# Editing a nanobody against a dinitrogenase iron-molybdenum cofactor biosynthesis protein

The target is a bacterial dinitrogenase iron-molybdenum cofactor biosynthesis protein, possibly a single domain of it.

Target sequence: MKVAIPINRPREGGDYRVSSHFGKAFGFLIVDTESGEKRFVENPRNSLKLTHGAGKLIAQLFEREGISAVLLKEIGRGAFKHLKERGIEIYLIPKEVKEADKVLKMFKERKLAILEAPNEEETH

Starting nanobody, numbered sequentially along the chain: QLQLVESGGGLVQAGGSLRLSCTASGSTYLMGWFRQGPGKEREFVAYIRVDIGSTYYADSVKGRFTISRDNAKNTLYLQMNSLKSEDTAVYYCAARGIYDPQFTVWGKGTRVTVSS

Predicted starting complex, target first:
């Protein structure tokens, strides 16, 4: 299966760090969990210079890339809706975990919980 | 070779109710309903996760439609209440396997017409 992880801008040396943001993430690491192949894809909002509405575009990208699940820390209501409507499952990364390779190991070991609702807090 | 067969479509008056059924020929991970109205794109209605029974609904049908499944019969249901003219569509049963990227298996659809 293929999974996606929102990541910060890749650094020299190929170390991938998990983004705390989904819609505003720099990009996504796409991993084939059977082969171990990894591919970086930039967030479509970057090339379109969007400030809003990225959740639908990201969900469409994931559909085209054949993504079965997303492993993430936080997601807002709009993006959550777009992923769930496409049958894409959402798994919660523990806040202390920062390395994509550790996240992938935890996912393969079935240590990540399914996220059943959006969890991005709004400031009043 | 998973096959999905819908039934239960028909003509119903606004405010009425209708129950759709979908029988699957094999194992599934997610089962759901989509619909396509005249001149519109296909849209999501609801799905159920087969193993745990958790559900998810489109906002436009929440509170009016109920998705359920009979595991023994391998049959998916959509109970549609308080029907409106905008619910008129061909309703498709869809399924996803655990390793599939998305809903990859589709029924041929069943037509629902809501008259005023």
């Amino acid at each position: 299966m293929k999974v996606a992880i929102p990541i910060n801008r890749p650094r020299e040396g190929g170390d991938y760090r998990v983004s705390s943001h989904f819609g505003k993430a720099f990009g996504f690491l796409i991993v084939d969990t059977e082969s171990g192949e990894k591919r970086f894809v930039e967030n479509p909002r970057n090339s379109l210079k969007l400030t809003h509405g990225a959740g639908k575009l990201i969900a469409q990208l994931f559909e085209r890339e054949g993504i079965s699940a997303v492993l993430l820390k936080e997601i807002g209501r709009g993006a959550f809706k777009h992923l769930k409507e496409r049958g894409i499952e959402i798994y919660l990364i523990p806040k202390e975990v920062k390395e994509a390779d550790k996240v992938l190991k935890m996912f393969k070991e079935r240590k990540l919980a399914i996220l059943e609702a959006p969890n991005e807090e709004e400031t009043h | 070779q998973l096959q999905l067969v819908e039934s239960g479509g028909g003509l119903v008056q606004a405010g009425g109710s209708l129950r759709l059924s979908c029988t699957a020929s094999g194992s599934t991970y997610l089962m759901g309903w989509f619909r396509q109205g005249p001149g519109k794109e296909r849209e999501f209605v609801a799905y159920i996760r087969v193993d745990i029974g958790s559900t998810y609904y489109a906002d436009s049908v929440k509170g009016r439609f109920t998705i359920s499944r009979d595991n023994a019969k391998n049959t998916l249901y959509l109970q549609m209440n308080s029907l409106k003219s905008e619910d008129t569509a061909v309703y498709y049963c869809a399924a996803r396997g655990i390793y599939d990227p998305q809903f990859t298996v589709w029924g041929k659809g069943t037509r629902v017409t809501v008259s005023s």

All structures and outcomes here are computed predictions about the interface, and none is a laboratory measurement.

## Candidate 1: Y29R

In the starting nanobody, the first parent, Y29 lies against target E89 and hydrogen-bonds to it. Replacing it with arginine is predicted to be neutral, so the parent stays.

R29 keeps the contact and forms a salt bridge with E89, while binder Q102 gains a hydrogen bond to the backbone of target I67. One polar partner for the carboxylate seems to substitute for another.

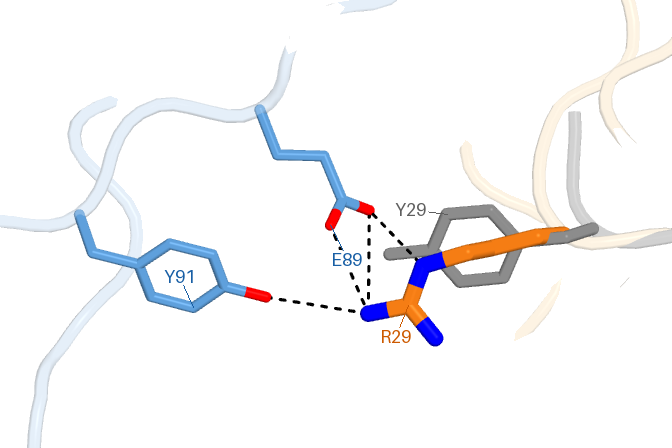
Y29R beside target E89 and Y91, with the old side chain gray, the new one orange and target residues blue. These views use one predicted model apiece and draw its polar contacts as dashes; the text goes by what most predictions agree on, which may be fewer bonds.

## Candidate 2: Y29N+F103Y

Binder Y29, the partner of target E89, becomes asparagine, and F103, which rests on target R86, gains a hydroxyl. The candidate is a poorer predicted binder and is dropped.

It has no reliable placement on the target. Asparagine may be too short to reach E89, or the hydroxyl may fit badly, but the effects cannot be separated.

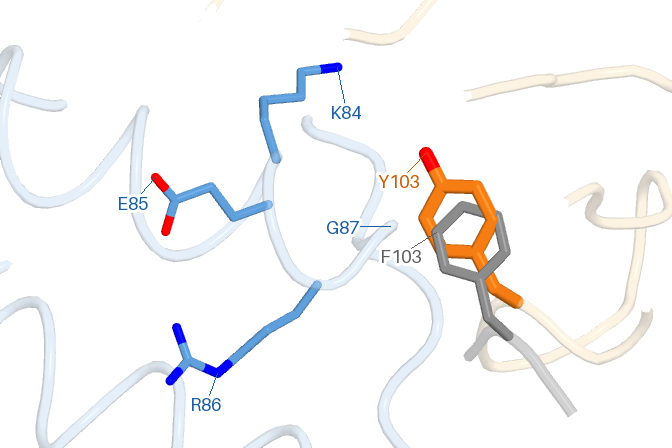
F103Y with target K84, E85, R86 and G87.

## Candidate 3: P101A+Q102N

Binder P101 sits against target G66, and Q102 grazes target E63 and R86. With alanine and asparagine in their places, predicted binding is about the same, and the parent is kept.

Both new residues reproduce the old contacts, suggesting that neither the proline ring nor glutamine's extra length is essential.

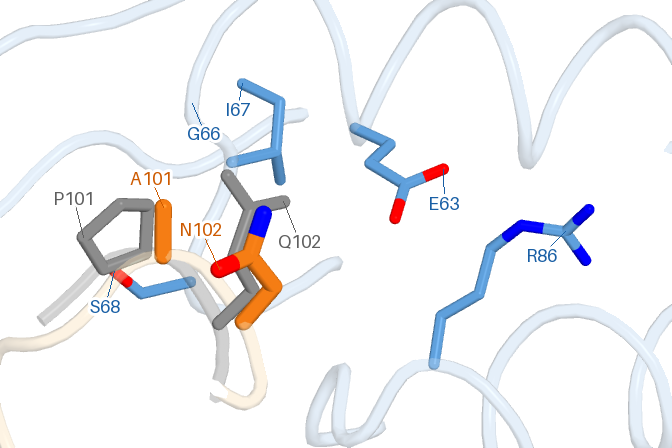
P101A+Q102N near target E63, G66 and R86.

## Candidate 4: Y29T+Q102R

Threonine replaces binder Y29 at target E89, and arginine replaces Q102, which lightly touches target E63 and R86. The pair is predicted to be deleterious and is discarded.

The modelled complex is too uncertain to assign contacts. Threonine lacks tyrosine's reach, and arginine could be repelled by target R86, so either might be responsible.

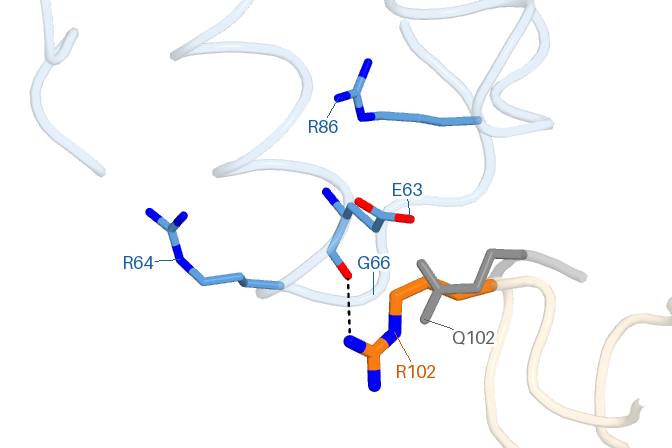
Q102R among target E63, R64, G66 and R86.

## Candidate 5: I98R

Binder I98, in marginal contact with target M1, becomes arginine. This is a better predicted binder and becomes the parent.

R98 lies near target R110, a pairing of like charges that does not explain the gain. Neighbouring binder Y99 now settles against target M1, so the benefit may come from a small adjustment of the loop.

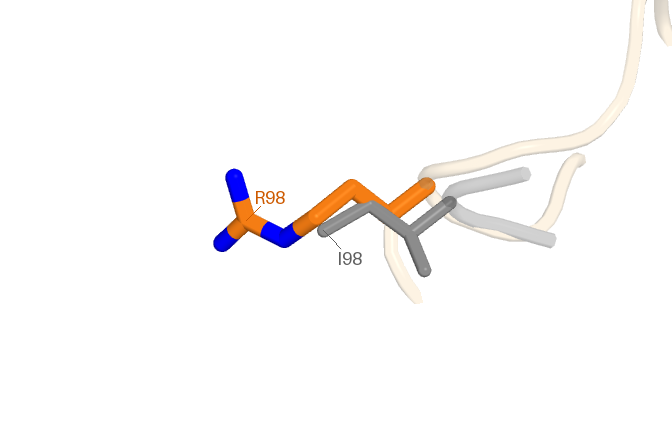
I98R, with no target residue close enough to be drawn.

## Candidate 6: I52R+S54R

Binder I52 and S54, both just brushing target E116, become arginines. Predicted binding is far weaker, and neither edit is kept.

No dependable binding geometry emerges. A nearby glutamate might seem to welcome positive charge, but these long side chains may crowd the edge of the site or repel each other.

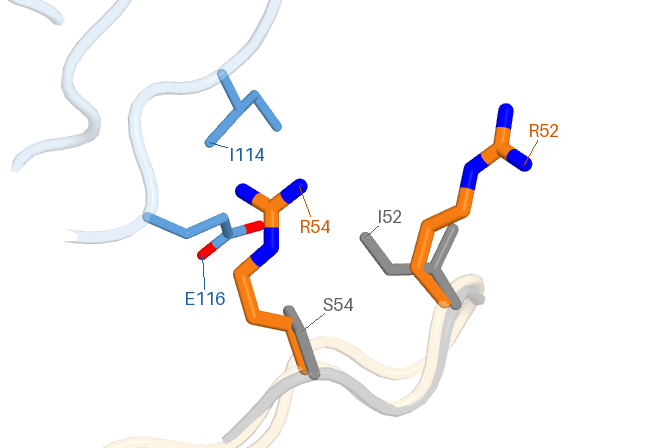
I52R+S54R laid onto the parent's pose, near target I114 and E116.

## Candidate 7: L30T+R96Y

Threonine replaces binder L30, which skims target G87. Tyrosine replaces R96, which hydrogen-bonds to the backbone of target S68 and G87. Together they are predicted to destabilize the complex greatly, so the parent stands.

The nanobody is no longer placed with confidence. Losing arginine's bonds to the backbone is a plausible cause, though L30T could contribute.

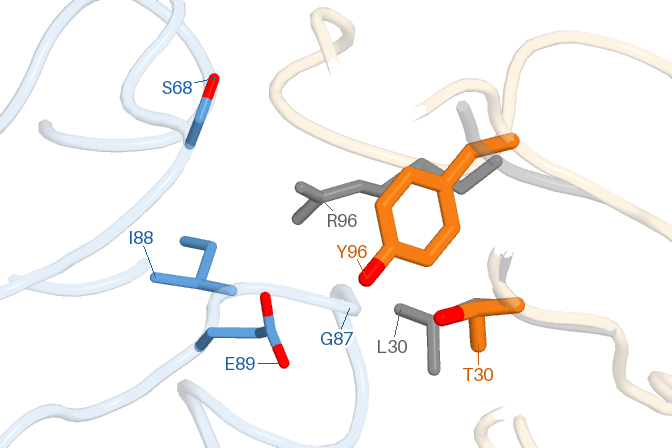
L30T+R96Y laid onto the parent's pose, with target S68, G87, I88 and E89.

## Candidate 8: R49Y+Y56N

Binder R49 forms a salt bridge with target E89, and Y56 leans on target F80 and K84. Changing them to tyrosine and asparagine gives a poorer predicted binder, which is set aside.

The nanobody adopts a different pose. Y49 hydrogen-bonds to target E42 and lies against E42, N46 and S47, while binder N56 finds no consistent partner. These new contacts apparently fail to make up for the original ones.

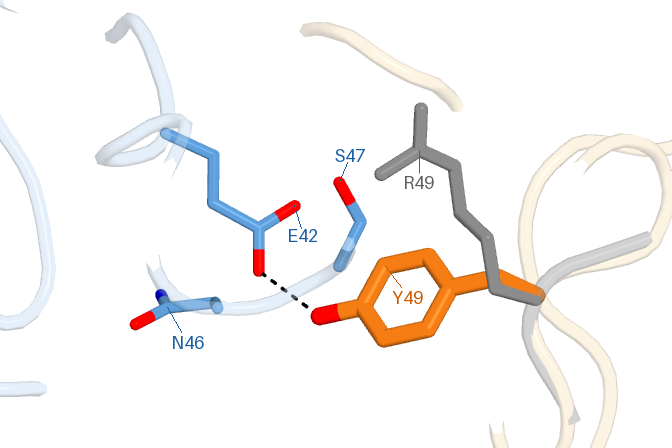
R49Y with target E42, N46 and S47, the parent laid onto the new pose.

## Candidate 9: Y29W+Y99W

Tryptophan replaces both binder Y29, at target E89, and Y99, which touches target M1 and bonds through its own backbone to target S68. The edits are predicted to be strongly deleterious and are not carried forward.

There is no trustworthy pose to inspect. The larger rings may not fit, but the loss cannot be assigned to either position.

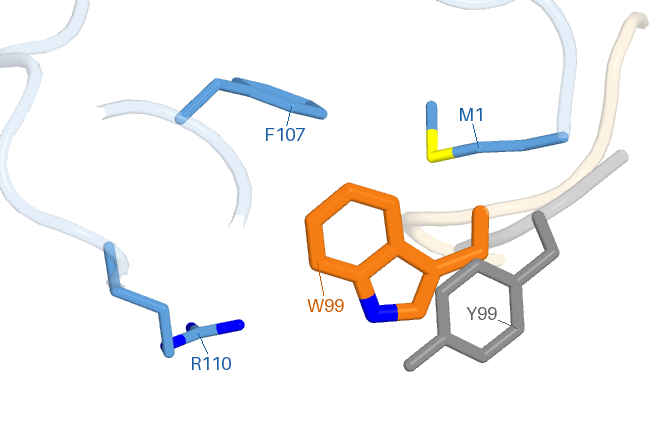
Y99W near target M1, F107 and R110.

## Candidate 10: R96W

Binder R96, the hydrogen-bond donor to the backbone of target S68 and G87, changes alone to tryptophan. Predicted binding is much weaker, leaving the parent in place.

The complex has no well-defined arrangement, and here position 96 alone accounts for it. A rigid indole probably cannot reach backbone carbonyls the way arginine's flexible chain and branched tip can.

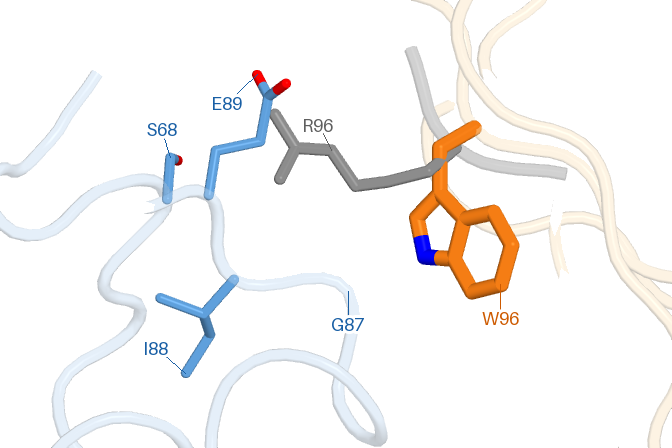
R96W laid onto the parent's pose, beside target S68, G87, I88 and E89.

## Candidate 11: Y99N

Asparagine replaces binder Y99, which contacts target M1 and makes a backbone hydrogen bond to target S68. The result is a far better predicted binder and the new parent, carrying I98R+Y99N.

N99 makes the same contacts, so they do not explain the gain. A small polar residue may suit the loop's conformation better than an aromatic ring does.

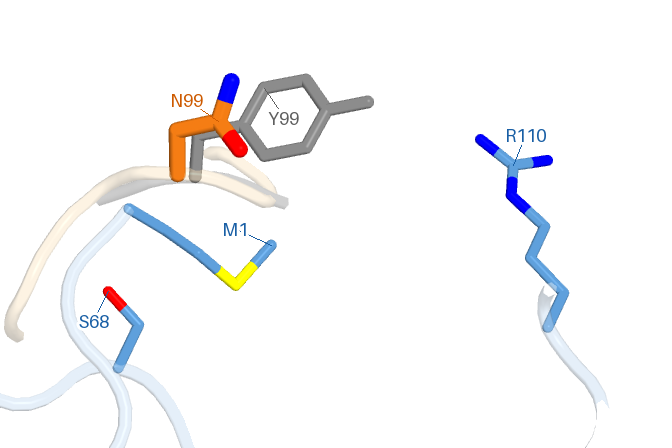
Y99N with target M1, S68 and R110.

## Candidate 12: R96L

Leucine takes the place of binder R96, still bonded to the backbone of target S68 and G87. This edit is predicted to destabilize the complex severely and is rejected.

No convincing docked position remains. Leucine's side chain cannot donate hydrogen bonds, and together with the tyrosine and tryptophan candidates this suggests a need for arginine's particular reach and donor geometry.

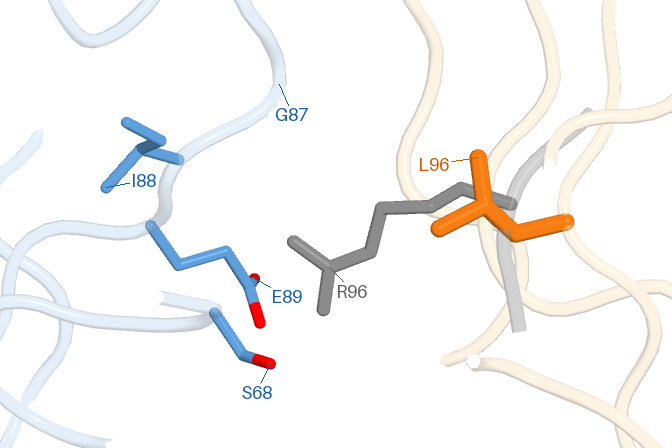
R96L laid onto the parent's pose, near target S68, G87, I88 and E89.

## Candidate 13: P101A

Binder P101, against target G66, becomes alanine with no accompanying edit. The change is predicted to be neutral, and the parent is retained.

A101 still meets G66, although binder L30 loses its contact with target G87. A methyl group seems sufficient at 101, and the L30 contact appears to matter little.

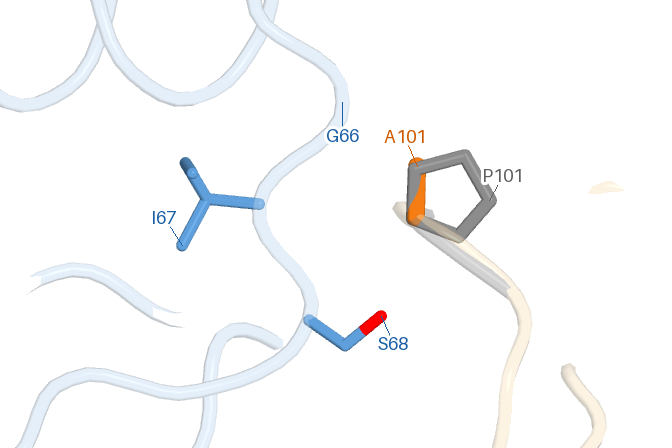
P101A beside target G66, I67 and S68.

## Candidate 14: Y47Q+F103Q

Binder Y47 lies along target K84 and hydrogen-bonds to it, while F103 covers target R86 and G87. Turning both into glutamine yields a far poorer predicted binder, which is dropped.

Its placement is unresolved. Flexible amides probably cannot replace the flat rings against this helix and its adjoining loop, though each edit's share is unknown.

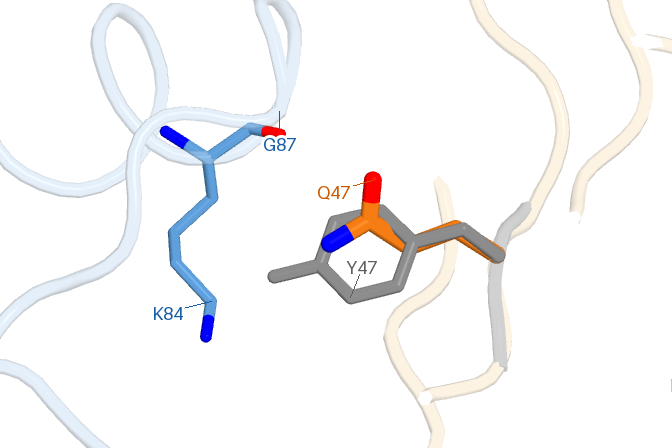
Y47Q laid onto the parent's pose, with target K84 and G87.

## Candidate 15: R98E+P101A

Glutamate replaces binder R98, which touches target M1 and sits close to target R110. Alanine replaces P101 at target G66. Predicted binding is essentially unchanged, and the parent stays.

E98 forms a salt bridge with R110, and A101 keeps its G66 contact. Since P101A alone is neutral, reversing the charge seems to gain nothing, perhaps because water screens the interaction.

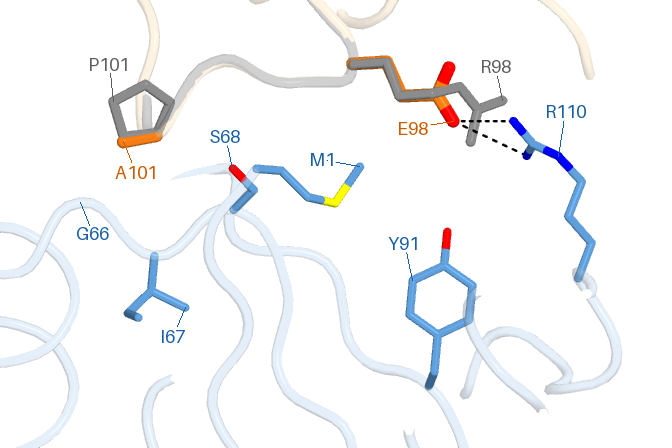
R98E+P101A with target M1, G66, S68 and R110.

## Candidate 16: D100G

Binder D100, whose backbone hydrogen-bonds to target S68, becomes glycine. The edit is predicted to have little effect and is not adopted.

G100 retains only a faint contact with S68. The aspartate and its backbone bond appear dispensable, possibly because binder R96 and N99 also engage that residue.

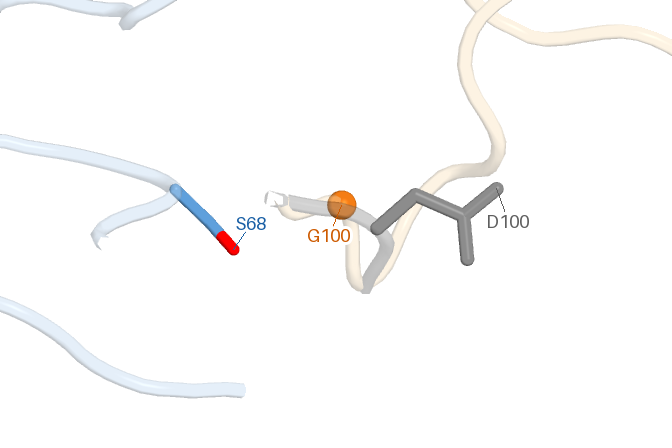
D100G next to target S68.

## Candidate 17: I52G+P101A

Glycine replaces binder I52, which only grazes target I114, and alanine replaces P101 at target G66. The pair is predicted to stabilize the complex and joins the parent.

G52 has no persistent target contact, and A101 stays on G66. Target E116 gains a salt bridge from binder R49 and a hydrogen bond from binder S54, although R49 also approaches the like charge of target K84. P101A alone is neutral on the same parent, which points to I52G. Removing its side chain may let the neighbours reach E116.

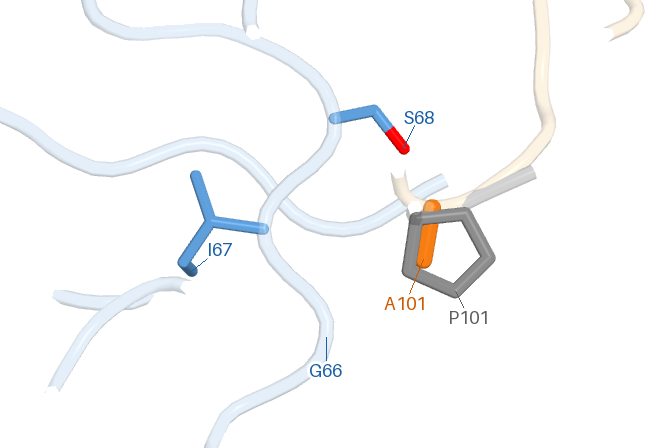
P101A against target G66, I67 and S68.

## Candidate 18: Y56Q

Binder Y56, nestled against target F80 and K84, becomes glutamine. Predicted binding is far weaker, so tyrosine stays.

The prediction settles on no reliable complex. The ring probably supplies needed nonpolar contact with the phenylalanine and lysine's hydrocarbon stem, consistent with the loss seen in the candidate containing Y56N.

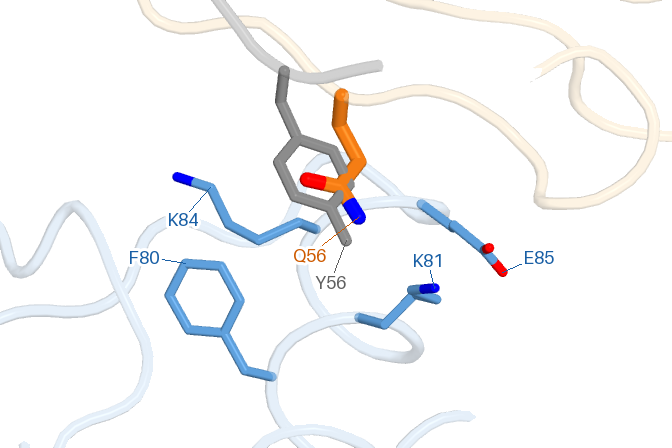
Y56Q with target F80, K81, K84 and E85.

## The resulting design: I52G+I98R+Y99N+P101A

Candidate 17 is the best design overall, a far better predicted binder than the start, with a confidently modelled interface.

Final sequence: QLQLVESGGGLVQAGGSLRLSCTASGSTYLMGWFRQGPGKEREFVAYIRVDGGSTYYADSVKGRFTISRDNAKNTLYLQMNSLKSEDTAVYYCAARGRNDAQFTVWGKGTRVTVSS

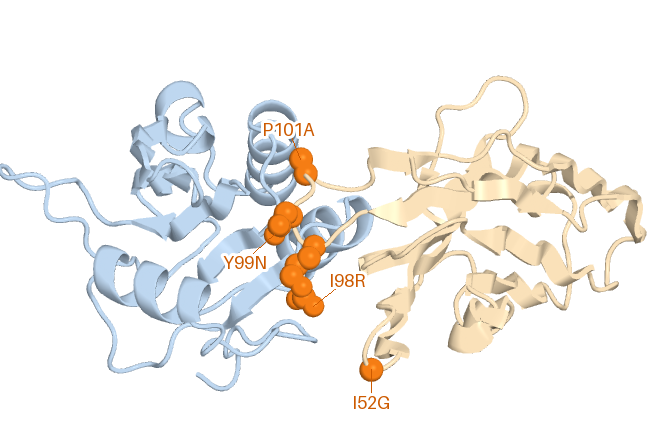
The final complex, with the target pale blue, the binder pale orange and side chains that differ from the start as orange spheres.

## What this target wants from a binder

The predictions most clearly favor arginine at binder position 96, bonded to the backbone of target S68 and G87, and an aromatic ring at 56, against target F80 and K84. Paired edits also support, less directly, keeping binder Y47 and F103 on the target's K84 to G87 stretch and binder R49 at target E89. Position 29 accepts tyrosine or arginine, both long hydrogen-bond donors to E89.

Around these anchors, the predictions favor smaller residues: asparagine at 99, and glycine at 52, which accompanies new bonds from binder R49 and S54 to target E116. Position 98 does better with arginine than isoleucine, though either charge appears acceptable. Positions 100 and 101 tolerate glycine and alanine, respectively.

The changes to avoid are hydrophobic or aromatic replacements for R96 and amides in place of the rings at 56 or at 47 and 103 together. Paired arginines at 52 and 54 and paired tryptophans at 29 and 99 also fare badly. An added salt bridge does not by itself ensure stronger predicted binding.